The starting design is a 78-residue minibinder with two helices, set against a NUDIX domain-containing protein from Halomonas. Its second helix supplies most of the interface, with polar residues along a target loop and aromatic ones against a strand and a helix.

Target: MDTDNNTRQWAQLFVVSADHRLLLIHHPNASAPWRPAGGELCLEEGFGEAARRTLEASTGLAGPLGPLLHECEVPGEQLPGRWRERYFLVRHDPASQARREMPGRWWSLDELRKAPVGQLKPAWLPELLERVIASDGHTPSSAARL

Starting binder: MSLKEFLRKFEKKLQRLMKRVKRRAGKLERAARSGRASPEELRRAARRFMNATDDLADYVEFILWQLFFFLLDQRRRQ

Computed backbone of the complex, before any changes:
Amino acid sequence: MDTDNNTRQWAQLFVVSADHRLLLIHHPNASAPWRPAGGELCLEEGFGEAARRTLEASTGLAGPLGPLLHECEVPGEQLPGRWRERYFLVRHDPASQARREMPGRWWSLDELRKAPVGQLKPAWLPELLERVIASDGHTPSSAARL
Amino acid sequence: MSLKEFLRKFEKKLQRLMKRVKRRAGKLERAARSGRASPEELRRAARRFMNATDDLADYVEFILWQLFFFLLDQRRRQ
């Protein structure tokens, strides 16, 4: 059974604004870390379906899903089995945001780099944002110039 | 690191994803040809096949991104 091996699967949304800020969500508990919007896959759901569903549910955005930026697999440290996460780029148009107040906070690269240890989860978010900024104009969904 | 060594990092998973696409395509084809599968079983098989193809496409795009950054890093080190 392809999905019957205790693997937890999460679609994470790397939502980046035109001015290169990353959207992070914070639980009401003030001690909880800031993290990308995300959600676990439902039964029989693909990662892309889950990412689009979670994007709308968490942010109200209905934009197109961008490329897979990062995938990681974490051994079952909290639960038996494997834990798989996929991070999808989502480009945000500020005009779309104006229709609805979004949960969370927009973080600049500088703010992410200054965050205290443990404030961000995962800790490598600044490195991924830096790569996205460096790749502007070379996305797979548009005509790329190298 | 050489380009060949860099690309080898992705080979194993790419092969697994291609095999999964082939397997699920076969299951969908057999279900459709048998005439015994319920509409629900056919929809499930089709969805599973499409999810496998989407996963493969996503991974190929991911590899292209990694290759782009690898080549930029090589160029900067010259």

All structures and outcomes here come from computational prediction of the binding interface, not from measurement. Each variant is compared with the baseline, the best design so far, and mutations carry forward only when they improve on it.

## Glutamine at 13

What happens when Lys13, in the first helix, changes to Gln? Predicted binding is greatly improved, giving a new baseline. Lysine forms a salt bridge with target Glu71 but lies near the positive Arg84 and Arg86. Glutamine hydrogen-bonds to Glu71 and rests against Arg84, probably keeping a partner while escaping repulsion.

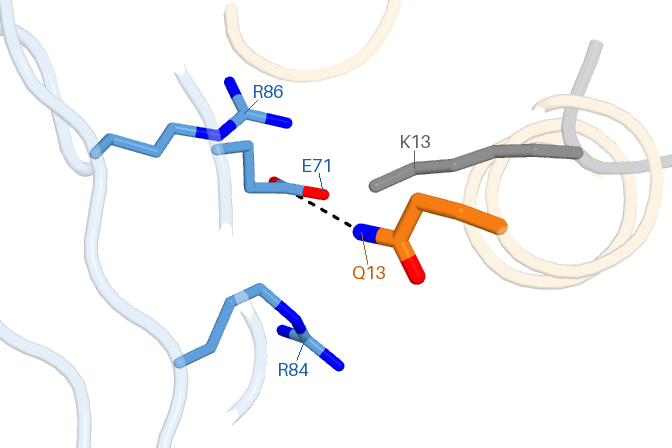
Lys13 to Gln, with the old side chain gray, the new one orange, and target Glu71, Arg84 and Arg86 blue. Each close-up shows one of several predicted models, with close polar atoms joined by dashes; the text counts only contacts that most of the models share.

## Histidine at 62

How does Phe62 to His fare in the second helix? It is computed to be unfavorable. Phenylalanine lies across target Leu68, Leu69 and His70. Histidine gains a hydrogen bond to the Leu68 backbone but loses Leu69, suggesting that nonpolar coverage matters more here.

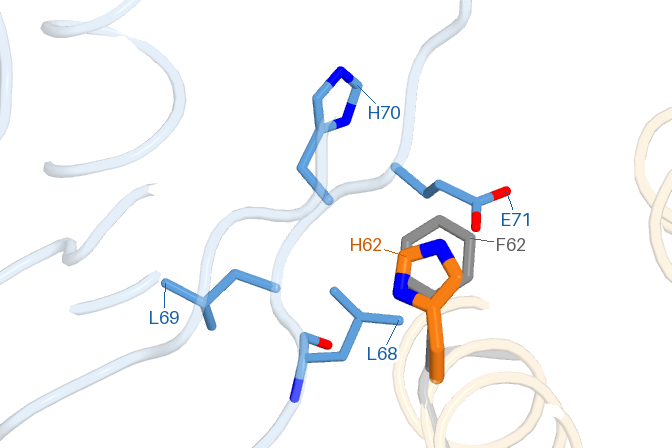
Phe62 to His beside target Leu68, Leu69 and His70.

## Arginine at 72

What about Leu72 to Arg, late in the second helix? It is predicted to boost binding and joins the baseline. Leucine has no lasting partner, whereas arginine grazes target Ala134, and binder Trp65 gains contact with target Val132. These small changes leave the cause uncertain.

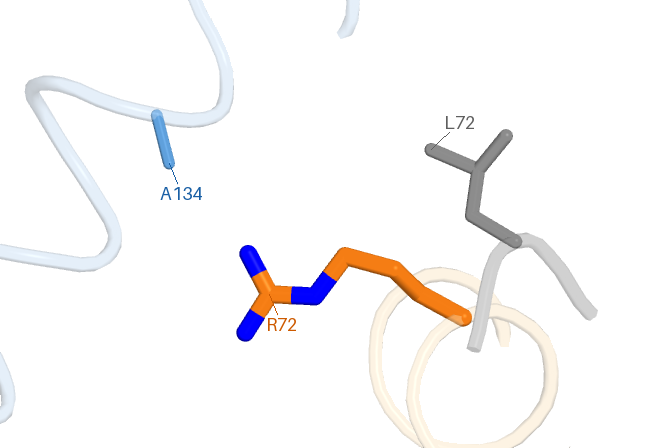
Leu72 to Arg near target Ala134.

## Positions 13 and 65

What follows from pairing Gln13 to Glu with Trp65 to Phe? Predicted binding is reduced. Glutamate bridges to target Arg84 and Arg86 but approaches the negative Glu71. In the second helix, tryptophan spans target Leu69, Arg131, Val132, Ser135, Thr139 and Pro140, while phenylalanine keeps only Leu69. Either mutation could be responsible.

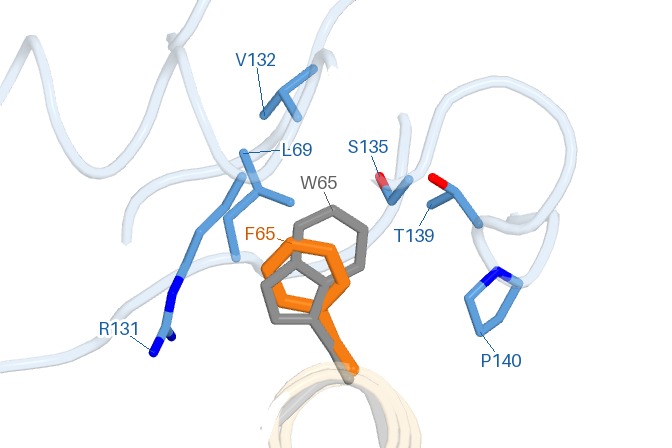
Trp65 to Phe with target residues including Leu69, Arg131 and Ser135.

## Proline at 68

How does the second helix take Phe68 to Pro? The mutation is predicted to be tolerated, and the baseline stays. Contact with target His138 disappears, so it seems dispensable. Proline often disrupts helices, but no penalty is apparent here.

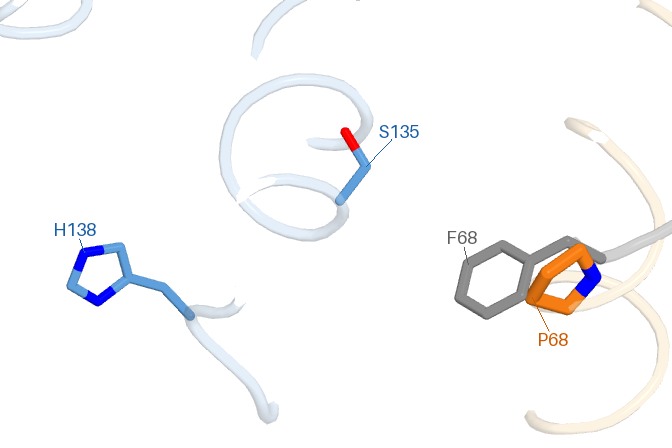
Phe68 to Pro near target Ser135 and His138.

## Positions 8 and 20

What do Arg8 to Ala and Arg20 to Lys do in the first helix? Predicted binding is essentially unchanged. Position 8 has no consistent partner either way. Position 20 trades a salt bridge with target Asp4 for simple contact, suggesting that the bridge contributes little.

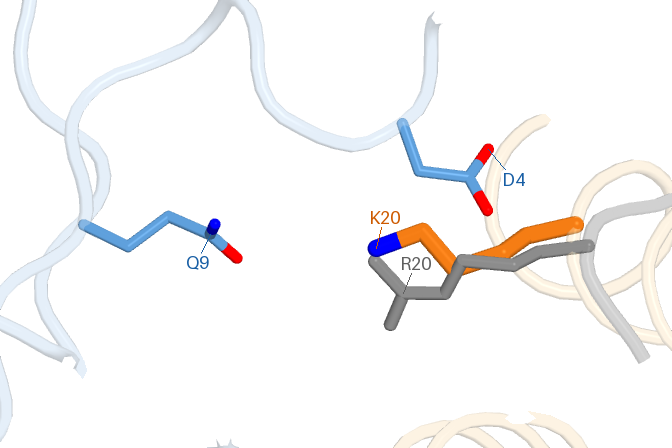
Arg20 to Lys near target Asp4 and Gln9.

## Tyrosines at 51 and 55

What comes of Asn51 to Tyr with Asp55 to Tyr, midway along the second helix? The pair is predicted to be severely damaging. Asn51 hydrogen-bonds to target Glu49 and the Glu44 backbone, while Asp55 bonds to the backbone of target Phe47. The variant cannot be placed reliably. Bulky rings may not fit this close polar contact, though neither can be blamed alone.

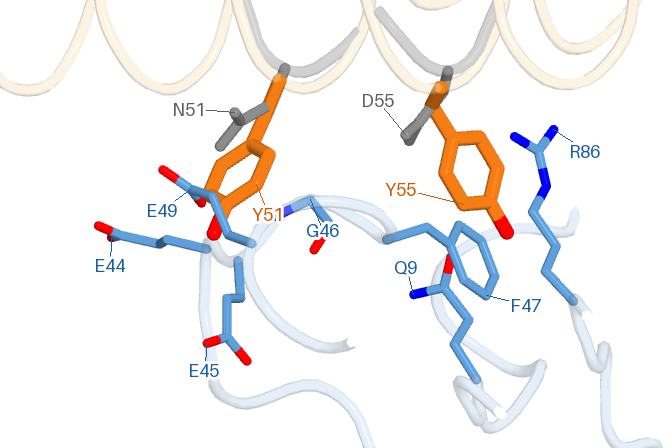
Asn51 to Tyr and Asp55 to Tyr, overlaid on the earlier pose beside target Glu44, Phe47, Glu49 and Arg86.

## Isoleucine at 62

How does Phe62 to Ile compare? It is computed to be strongly unfavorable. No dependable binding arrangement emerges, so new contacts cannot explain the loss. Isoleucine branches next to the backbone, which may suit both the helix and the surface at target Leu68, Leu69 and His70 poorly.

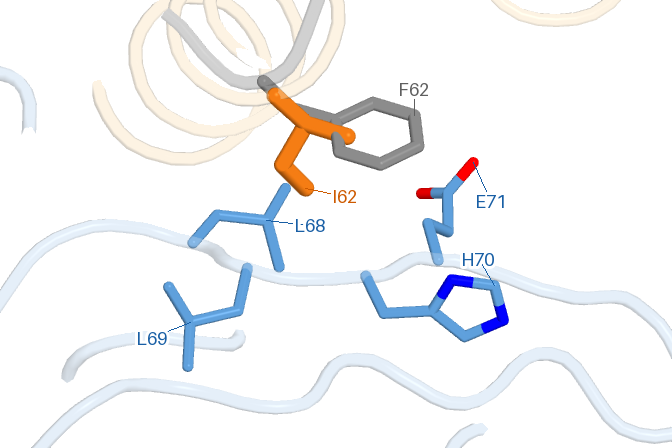
Phe62 to Ile, overlaid on the earlier pose beside target Leu68, Leu69 and His70.

## Positions 47 and 68

What if Arg47 to Gln accompanies Phe68 to Ile in the second helix? Together they are predicted to diminish binding. The salt bridge from position 47 to target Glu49 becomes a hydrogen bond, position 68 leaves target His138, and binder Trp65 loses some packing. Since proline at 68 is tolerated, the missing charge is the likelier cause.

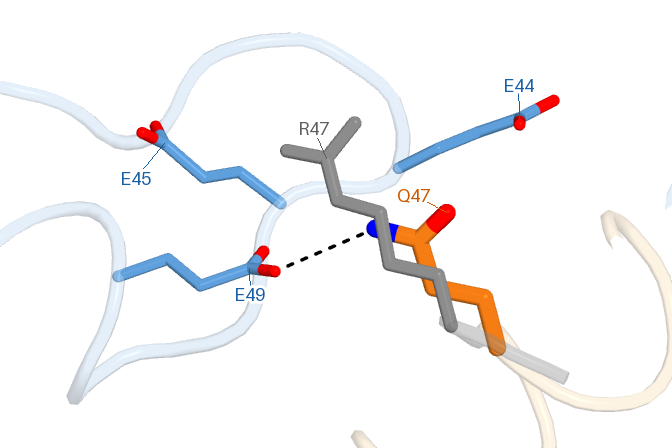
Arg47 to Gln near target Glu44, Glu45 and Glu49.

## Lysine at 48

And Arg48 to Lys, one residue along? This is predicted to be neutral. Arginine only brushes target Glu44, and lysine settles against it. Both offer a positive charge to an acidic loop, which may make them interchangeable.

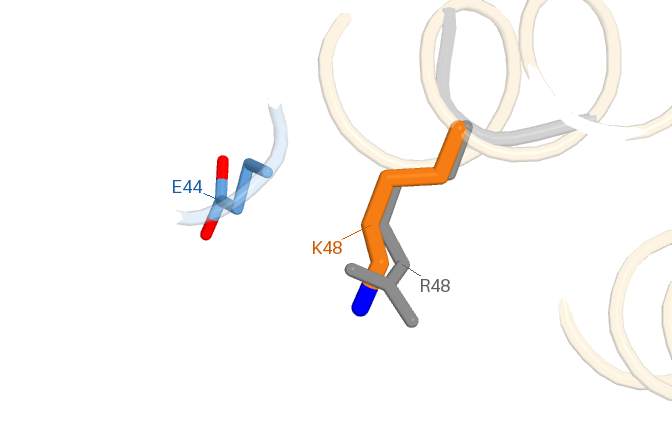
Arg48 to Lys beside target Glu44.

## Glutamate at 55

What is the effect of Asp55 to Glu? Predicted binding is sharply reduced. Glutamate gains salt bridges to target Arg84 and Arg86 but gives up aspartate's backbone hydrogen bonds with target Phe47 and Arg86. Binder Gln13 also loses target Glu71. The extra length apparently upsets a fit that new charge pairs cannot replace.

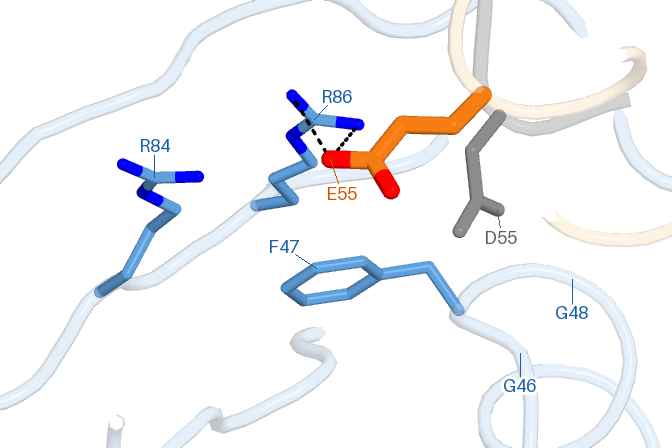
Asp55 to Glu among target Phe47, Arg84 and Arg86.

## Asparagine at 55

Where does Asp55 to Asn lead? It is predicted to be deleterious. The backbone hydrogen bond with target Arg86 survives, but the bond to target Phe47 goes, and binder Asn51 loses target Gly46 and Glu49. Matching aspartate's size seems insufficient without its carboxylate.

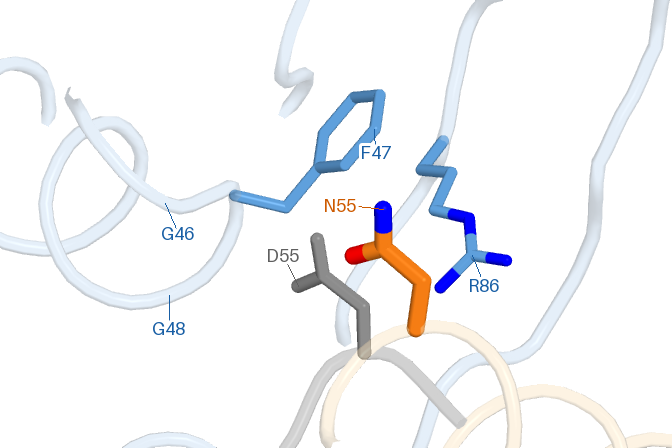
Asp55 to Asn among target Gly46, Phe47 and Arg86.

## Phenylalanine at 65

What does Trp65 to Phe do alone? Predicted binding is about unchanged, so tryptophan stays. The smaller ring retains target Leu69 and Arg131, which appears sufficient. This points to Gln13 to Glu, alone or in combination, as the trouble in the earlier pair.

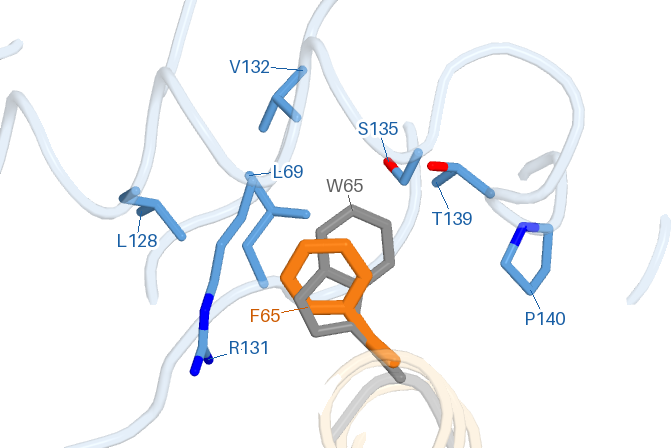
Trp65 to Phe with target residues including Leu69, Leu128 and Arg131.

## Positions 54 and 62

How do Asp54 to Glu and Phe62 to Leu fare together in the second helix? They are predicted to be advantageous, and both enter the baseline. Glutamate reaches a salt bridge with target Arg52, where aspartate has no regular partner. Leucine keeps phenylalanine's contacts with target Leu68, Leu69 and His70. Binder Trp65 gains a hydrogen bond to target Ser135, while binder Asp55 loses target Phe47, so that contact is apparently not essential. Neither mutation can take sole credit.

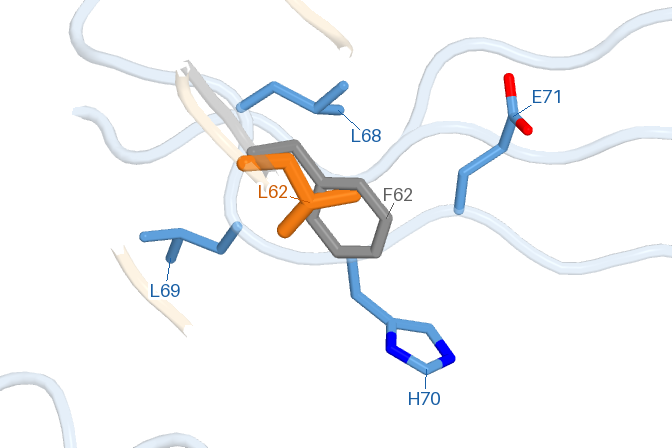
Phe62 to Leu beside target Leu68, Leu69 and His70.

## Positions 48 and 58

What results from Arg48 to Lys with Asp58 to Asn, in the same helix? The pair is computed to be unfavorable. Position 48 still skims target Glu44 and position 58 still lies against target Leu68, so the contacts offer no explanation. The earlier neutral result for lysine casts suspicion on Asn58.

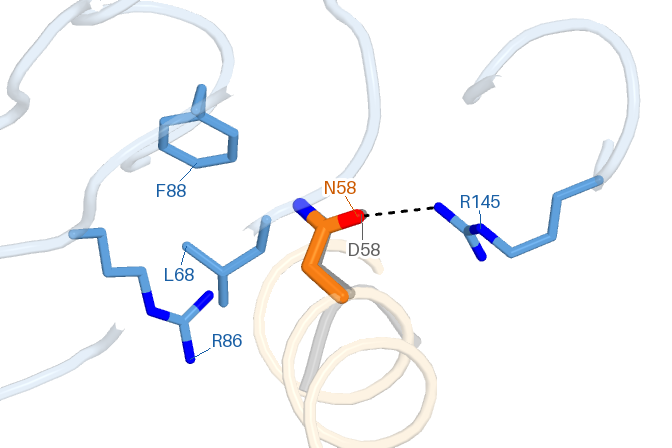
Asp58 to Asn near target Leu68, Arg86, Phe88 and Arg145.

## Glutamates at 4 and 74

What about Lys4 to Glu and Gln74 to Glu, near opposite ends of the binder? They are predicted to be neutral. Neither position engages the target steadily before or after, which probably explains the indifference to charge.

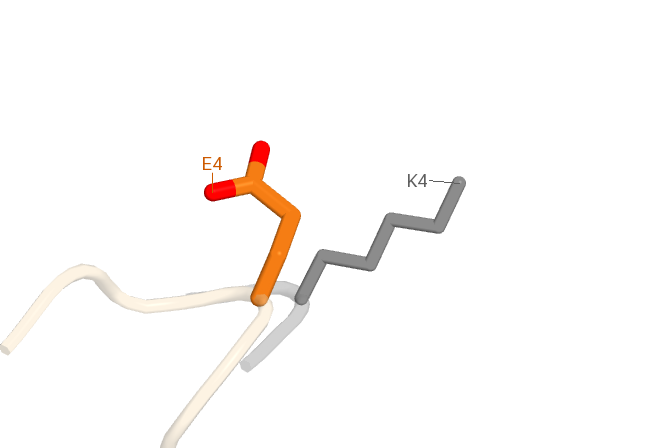
Lys4 to Glu, with no target residue close enough to draw.

## What the predictions favor

The best design carries Lys13 to Gln, Asp54 to Glu, Phe62 to Leu and Leu72 to Arg. Its interface is confidently modelled, and predicted binding is greatly improved over the start.

Final binder: MSLKEFLRKFEKQLQRLMKRVKRRAGKLERAARSGRASPEELRRAARRFMNATEDLADYVELILWQLFFFLRDQRRRQ

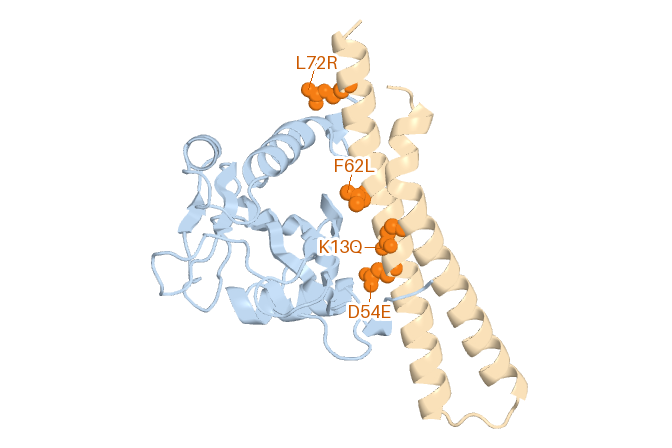
The final complex, with the target pale blue, the binder pale orange, and side chains that differ from the start as orange spheres.

The predictions favor neutral, polar glutamine at binder position 13, where either charge meets a like charge on the target. Along the second helix, they favor keeping Arg47 and Asn51 opposite target Glu49, aspartate at 55 and probably at 58, and arginine at 72. Glu54, facing target Arg52, is favored in combination with Leu62.

The nonpolar part of the interface rests on binder positions 62 and 65, alongside the untested Phe69. Leucine or phenylalanine suits 62, and either tryptophan or phenylalanine serves at 65. The predictions discourage histidine or isoleucine at 62, paired tyrosines at 51 and 55, and lengthening or neutralizing Asp55, even when new salt bridges result.